Q: The target is the RQC P-site tRNA stabilizing factor from Helicobacter: MRVDKFINTANIVKKRSLAQDMCESGVVFVNGSVVKSSRNVKIGDVIELKYLNGTKRYRVLEIPILKSIPKSQSQRYAIEI

The starting antibody Fv is: VH: QVQLQESGPGLVKPSETLSLTCTVSGFSLTRYALGWVRQAPGKGLEWLGVIFGFLSIIYNTPFTSRLTISVDTSKNQFSLKLSSVTAADTAVYYCARMKGLALDHWGQGTLVTVSS VL: EIVLTQSPDFQSVTPKEKVTITCRASQSIDDMLHWYQQKPDQSPKLLIKHATELASGIPSRFSGSGSGTDFTLTINSLEAEDAATYYCQQSHTYPLTFGQGTKLEIK

Computed backbone of the complex, before any changes:
């Protein structure tokens, strides 16, 4: 699953267009490096989002099969670390 | 048309603050990262930092204590302030737009000389 | 910090020849390397993004190749207007860094 889709589907970033714009702007990291929006994520990857007030870090726990998941299930797929 | 234009004083005294403005048109300055790059006379290119809307700013490490990058969306402008300048900060300063992790559009550049 | 080393630093070239410029990264940067052309007294201009993708409006005589640590910019049939300094730049790891430049001059 593409990183831009994953962070949106796992409810890390609310809008898919913002997730894509963040990737295109070089503020999304996977395993310590900047990534394209099309980068596929895998279980165990560490995703970082650079914000003005700090970096948010998430571990990928599971890749969603469906394109939409309930917010109550978000922690099944990614956990803030 | 994507356009970027730098403006500011061409001469700054040592120990003072260098202040530049980049005026943009043809794109939303909150959807793209905007960066500053400089080039000392006869030298190569040095990246200074990037701002993405009101969400993210990343500075080149040597500049983190002296450099401020900001946006003003009402004026379609983003700005650079570099404090405590020396002769080593004499350079042509470029603003540029990042798209797809590349700097795809650049301003014309403005020369700033740091001299007594 | 990722160091980009270009070769050669300078090359005197004849029109219509094939020209090759290399960029070597100090660690793997995948395909996240971009090439710029800077003519005298002008701002840089994007030529190639992501190692191989020709930027909009750039002539097809320009091409890029490589991945990982070794990258190449090729000009297949040099034109006189291609006399410029060429820079590689990586976007894999902050800080963003540029190569030292390669200056091409016409014989």
């Amino acid at each position: 699953m593409r990183v831009d889709k994953f962070i949106n589907t796992a409810n890390i970033v609310k809008k898919r267009s913002l997730a894509q714009d963040m990737c295109e702007s070089g503020v999304v990291f996977v395993n310590g490096s900047v990534v394209k929006s099309s980068r596929n994520v895998k279980i165990g990857d560490v995703i970082e989002l650079k914000y003005l007030n700090g970096t948010k870090r998430y571990r990928v726990l599971e890749i969603p099969i469906l394109k939409s998941i309930p917010k109550s299930q978000s922690q099944r797929y990614a956990i803030e670390i | 048309q994507v356009q970027l234009q730098e403006s500011g004083p061409g001469l700054v005294k040592p120990s003072e603050t260098l202040s530049l403005t980049c005026t943009v048109s043809g794109f939303s300055l909150t959807r793209y990262a905007l960066g500053w790059v400089r080039q000392a006379p006869g030298k190569g290119l040095e990246w200074l930092g990037v701002i993405f809307g009101f969400l993210s700013i990343i500075y080149n490490t040597p500049f983190t204590s002296r450099l401020t990058i900001s946006v003003d969306t009402s004026k379609n402008q983003f700005s650079l302030k570099l404090s405590s300048v020396t002769a080593a900060d004499t350079a042509v300063y470029y603003c540029a737009r990042m798209k797809g992790l590349a700097l795809d559009h650049w301003g014309q550049g403005t020369l700033v000389t740091v001299s007594s | 910090e990722i160091v980009l080393t270009q070769s050669p630093d300078f090359q005197s070239v004849t029109p219509k020849e094939k020209v090759t410029i290399t960029c070597r990264a100090s660690q793997s940067i995948d395909d996240m390397l971009h090439w710029y052309q800077q003519k005298p007294d002008q701002s840089p201009k994007l030529l190639i993004k992501h190692a191989t993708e020709l930027a909009s409006g750039i002539p097809s005589r320009f091409s890029g190749s490589g991945s990982g640590t070794d990258f190449t910019l090729t000009i297949n049939s040099l034109e006189a207007e291609d006399a410029a300094t060429y820079y590689c730049q990586q976007s894999h790891t902050y800080p963003l860094t540029f190569g030292q430049g390669t200056k091409l001059e016409i014989k």

A: The structures and changes in binding described here are all predictions, not measurements.

Q: Numbering sequentially along the heavy chain (HC), light chain (LC) and target, what does HC Phe52Leu do?

A: It is predicted to be severely damaging. In CDR-H2, the phenylalanine lies against target Leu18, Asp21, Met22, Ser25 and Val27. With leucine, no reliable binding arrangement emerges, suggesting that this largely helical patch needs the broad ring to cover it. Phenylalanine stays.

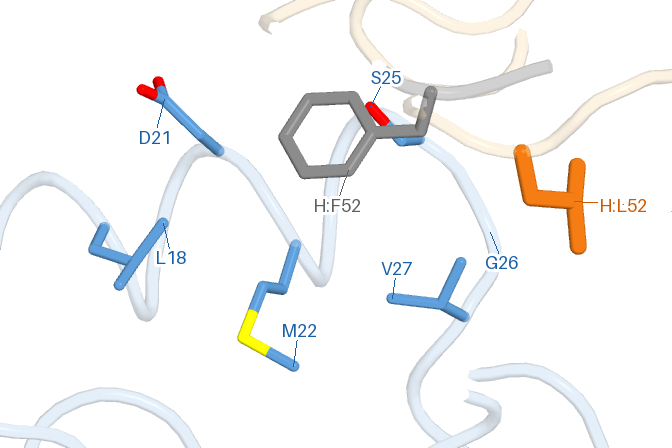
HC Phe52Leu, with the old side chain gray, the new one orange, and target residues including Leu18, Met22 and Val27 blue. Dashes in these pictures mark polar contacts in a single prediction; some don't hold up in repeat predictions, and the text doesn't count them.

Q: What about HC Met98Tyr, in CDR-H3?

A: This swap is predicted to be tolerated, with no real change, and is not kept. Either side chain rests on target Ser25. The variant loses the hydrogen bond from the HC Ala33 backbone to that serine, and HC Phe52 leaves target Val27, at no evident net cost.

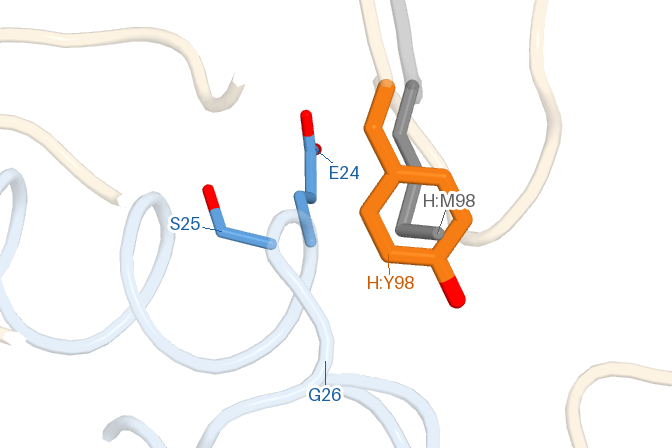
HC Met98Tyr beside target Glu24, Ser25 and Gly26.

Q: How do HC Ile57Leu and LC Thr93Lys fare together?

A: The pair is predicted to be advantageous, and the variant becomes the current lead. Leucine preserves the CDR-H2 contact with target Leu52. In CDR-L3, lysine grazes target Gly32 and Ser33, where threonine has no lasting contact. LC His92 also gains a hydrogen bond to target Ser33, and LC Met32 meets target Lys36. A closer light-chain fit may be the reason, but neither swap can be credited alone.

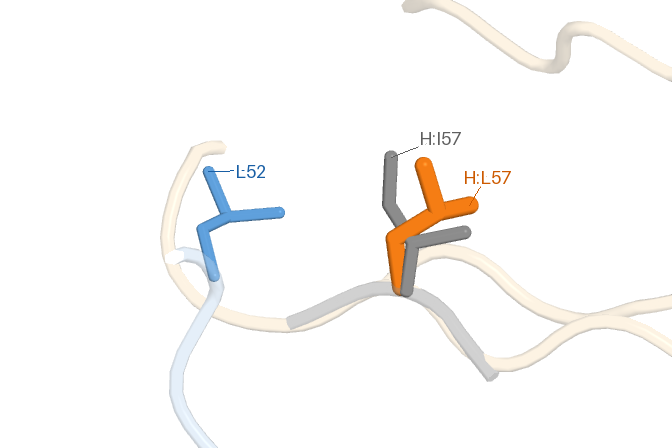
HC Ile57Leu next to target Leu52.

Q: And HC Ile58Gln with LC His92Asn?

A: That combination is predicted to be very damaging and is dropped. Isoleucine leans on target Lys50, which glutamine hardly reaches. Asparagine keeps the backbone hydrogen bond with target Val34 but loses histidine's packing and hydrogen bond at target Ser33. Elsewhere, HC Leu55 trades target Leu18 for Met22 and Tyr51, and HC Gly100 loses its backbone bond with target Glu24. Either swap could be responsible.

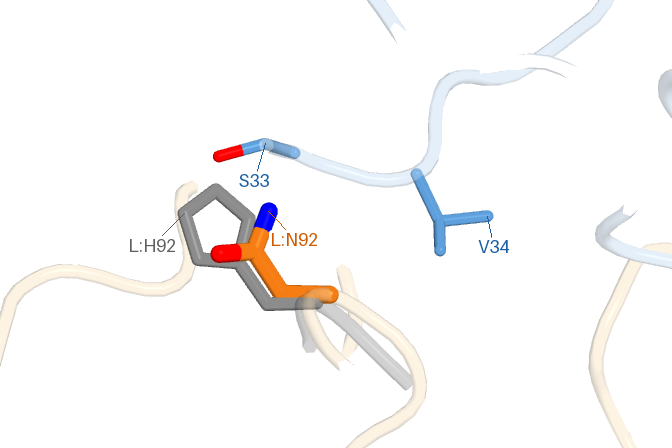
LC His92Asn with target Ser33 and Val34.

Q: What happens with LC His92Phe plus LC Tyr94Arg?

A: A strongly damaging effect is predicted, so the current lead stands. Histidine engages target Ser33 and Val34, while tyrosine covers target Gly26, Phe29 and Val34 and hydrogen-bonds to that glycine's backbone. The variant cannot be placed with confidence. Losing histidine's polar ring could explain this, as could putting a charge on a mostly nonpolar patch.

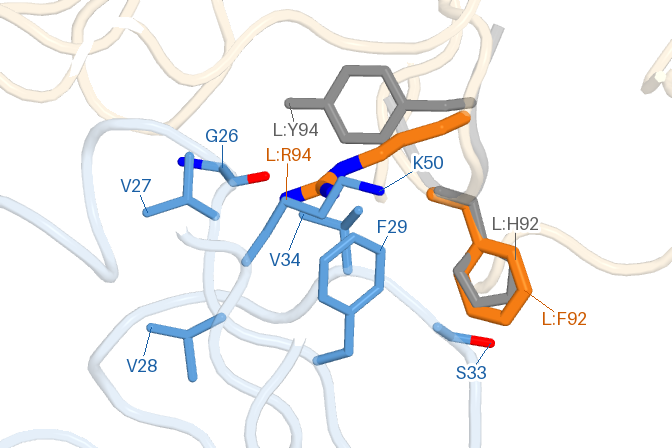
LC His92Phe and Tyr94Arg overlaid on the current lead's pose, near target Gly26, Phe29, Ser33 and Val34.

Q: Back in CDR-H2, what does HC Ser56Asp do?

A: It is predicted to be highly damaging and is set aside. Serine sits against target Val27 and hydrogen-bonds to the backbone of target Lys50. Aspartate leaves the binding mode uncertain, perhaps because a larger, charged group is hard to bury beside valine.

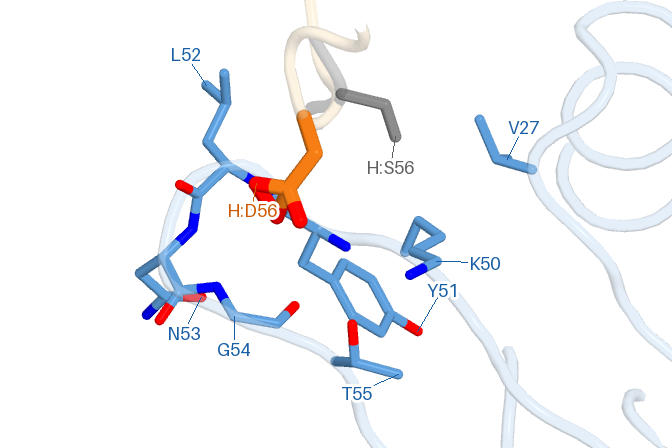
HC Ser56Asp near target Val27 and the stretch from Lys50 to Thr55.

Q: And HC Ser56Ala?

A: Alanine is predicted to be tolerated, leaving binding about level. It keeps the contact with target Val27 and gives up the hydrogen bond, so being small and uncharged seems to matter more than having a hydroxyl. The current lead retains serine.

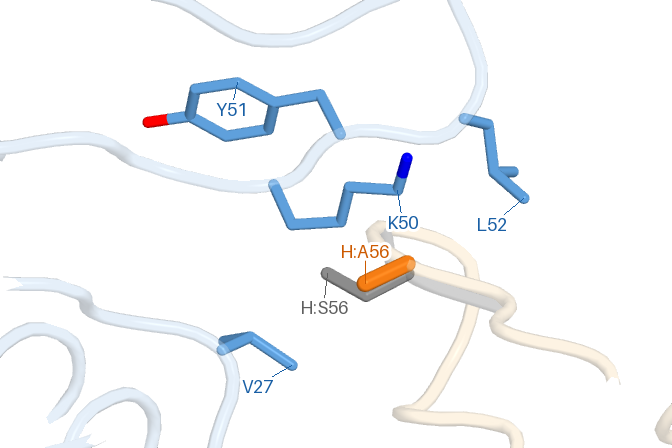
HC Ser56Ala among target Val27, Lys50, Tyr51 and Leu52.

Q: What if HC Ser56Asp comes with HC Leu57Ser?

A: Together they are predicted to be severely damaging, and neither is kept. The original residues touch target Val27, Lys50 and Leu52, whereas the variant finds no convincing fit. Aspartate alone has a similar effect, so the cost of losing leucine cannot be separated out.

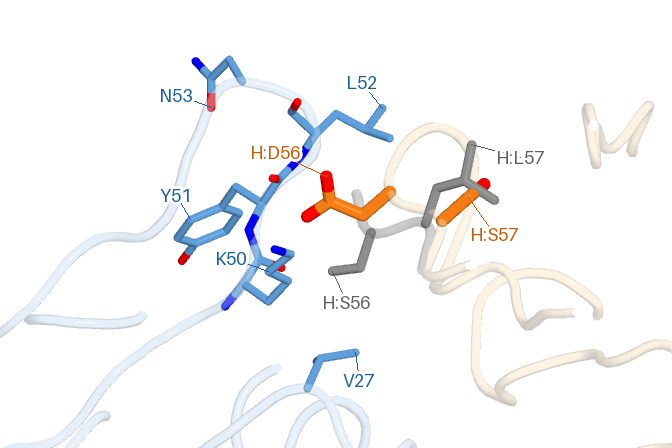
HC Ser56Asp and Leu57Ser superimposed on the current lead's pose, by target Val27, Lys50 and Leu52.

Q: How does LC Ser91Thr, in CDR-L3, compare?

A: This variant is predicted to be advantageous and takes over as the current lead. Both residues only brush target Val34, and the backbone bond between HC Gly100 and target Glu24 disappears. The contacts do not explain the gain.

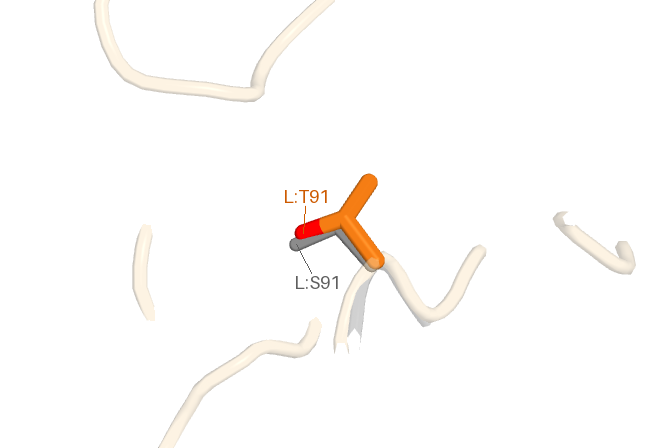
LC Ser91Thr, with no target residue close enough to draw.

Q: What about LC Tyr94Phe?

A: The swap is predicted to be very damaging, so tyrosine remains. Phenylalanine could in principle still cover target Phe29 and Val34, yet the modelled complex becomes unreliable. Only the hydroxyl is removed, which points to its hydrogen bond with the target Gly26 backbone as an anchor.

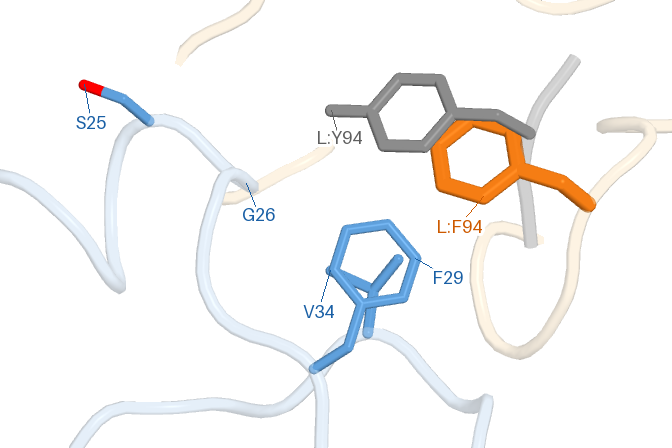
LC Tyr94Phe facing target Ser25, Gly26, Phe29 and Val34.

Q: In CDR-H1, what comes of HC Ala33Thr?

A: Threonine is predicted to be heavily damaging and is not adopted. Alanine touches target Ser25 and hydrogen-bonds to it through its own backbone. Threonine still touches that serine but bonds to the serine's backbone instead. HC Met98 loses target Ser25, although HC Phe52 gains target Val27. The branched side chain may crowd this spot.

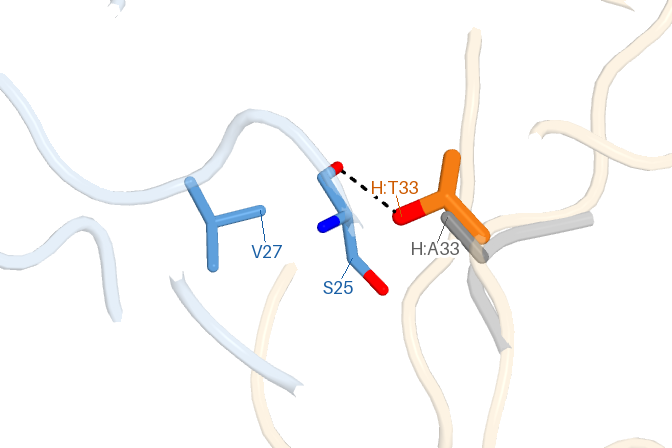
HC Ala33Thr beside target Ser25 and Val27.

Q: And HC Ala33Gly?

A: Glycine is predicted to be advantageous and joins the current lead. The backbone hydrogen bond to target Ser25 survives, while alanine's packing there goes, as does the contact between LC Met32 and target Val34. Taken with threonine, this suggests that the backbone does the work and side-chain bulk gets in its way.

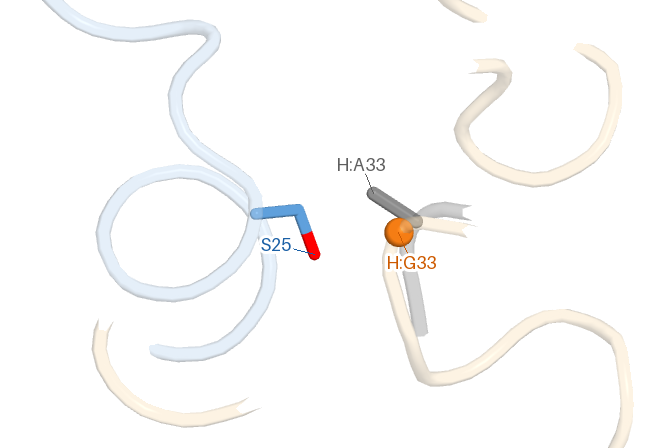
HC Ala33Gly next to target Ser25.

Q: What does LC His92Ala do?

A: It is predicted to be strongly damaging, and histidine stays. The backbone bond with target Val34 persists, but the packing and hydrogen bond at target Ser33 vanish. New contacts from HC Ile58 to target Val27 and Phe29, and from LC Met32 to target Val34, do not compensate. The asparagine variant loses the same hold on target Ser33, so that hold probably matters.

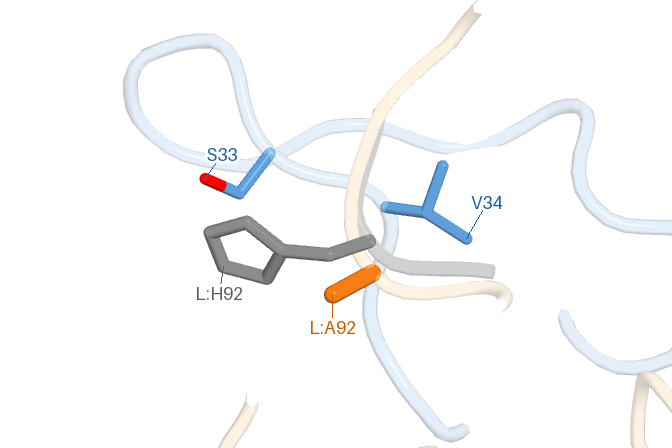
LC His92Ala alongside target Ser33 and Val34.

Q: How about HC Leu103Phe, in CDR-H3?

A: It is predicted to be tolerated, making little difference, and is not carried forward. Neither residue makes lasting contact with the target, which may be why the ring is accommodated. Elsewhere, LC Met32 regains target Val34.

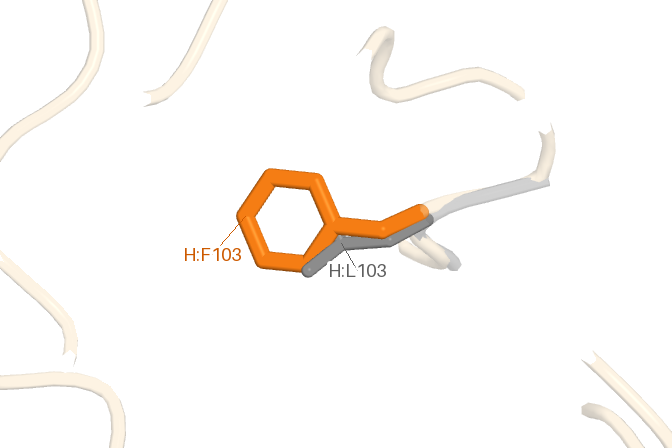
HC Leu103Phe, with no target residue near enough to show.

Q: What is the effect of LC Thr91Ile?

A: The prediction is severely damaging, so threonine is retained. It only skims target Val34, yet with isoleucine the antibody has no dependable placement. A larger, wholly nonpolar side chain might disturb the loop that presents LC His92 and Tyr94.

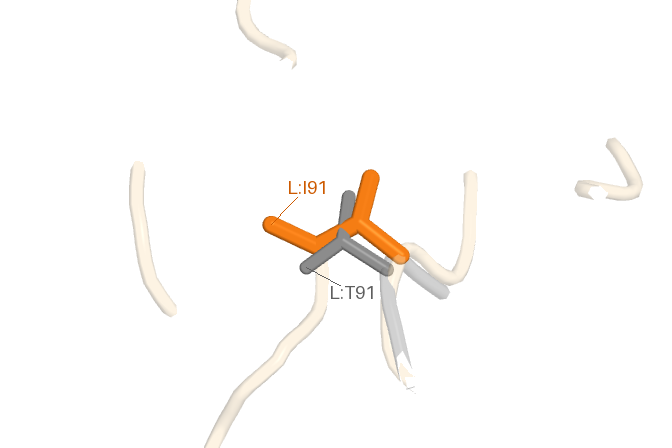
LC Thr91Ile, with no target residue in drawing range.

Q: And LC Thr91Gln?

A: This too is predicted to be very damaging, and the current lead is unchanged. Threonine's faint contact with target Val34 gives way to an ill-defined complex. Glutamine is polar, so size is the likelier problem it shares with isoleucine, though the contacts cannot confirm that.

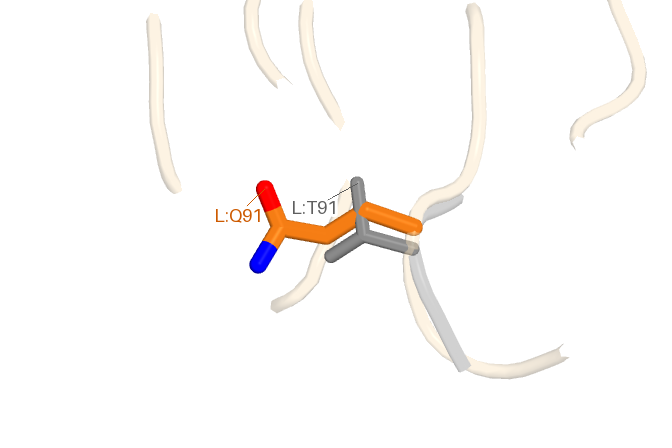
LC Thr91Gln, with no target residue close enough to appear.

Q: Which design comes out best overall?

A: The one carrying HC Ala33Gly, HC Ile57Leu, LC Ser91Thr and LC Thr93Lys. Together these swaps are predicted to be greatly advantageous over the start, and the interface is modelled with confidence. Its sequence is: VH: QVQLQESGPGLVKPSETLSLTCTVSGFSLTRYGLGWVRQAPGKGLEWLGVIFGFLSLIYNTPFTSRLTISVDTSKNQFSLKLSSVTAADTAVYYCARMKGLALDHWGQGTLVTVSS VL: EIVLTQSPDFQSVTPKEKVTITCRASQSIDDMLHWYQQKPDQSPKLLIKHATELASGIPSRFSGSGSGTDFTLTINSLEAEDAATYYCQQTHKYPLTFGQGTKLEIK

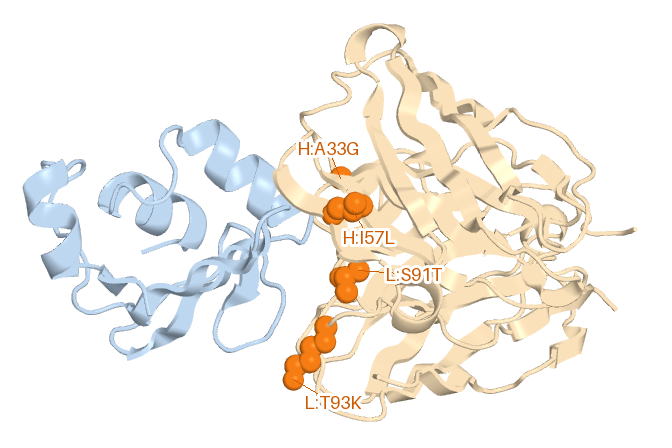
The whole final complex, with the target pale blue, the binder pale orange and the side chains that differ from the start as orange spheres.

Q: So what does this target want from a binder?

A: The predictions favor rings at the main anchors: phenylalanine at HC 52 across the target helix around Leu18 and Met22, histidine at LC 92 against target Ser33, and tyrosine at LC 94 with its hydroxyl on the target Gly26 backbone.

Around them, the modelled interface has salt bridges from HC Arg31 to target Asp21 and from LC Asp31 to target Lys36, plus backbone hydrogen bonds from HC Leu55 to target Leu52 and from HC Leu101 to target Glu24, though no variant changes those residues. HC Leu57 and LC Lys93 are favored as a pair, while HC 98 accepts tyrosine and HC 103 phenylalanine without benefit.

Elsewhere the predictions favor small residues: glycine at HC 33, serine or alanine at HC 56, and threonine at LC 91. They argue against threonine at HC 33, aspartate at HC 56, side chains larger than threonine at LC 91, and stripping the anchors of their rings or hydrogen-bonding groups.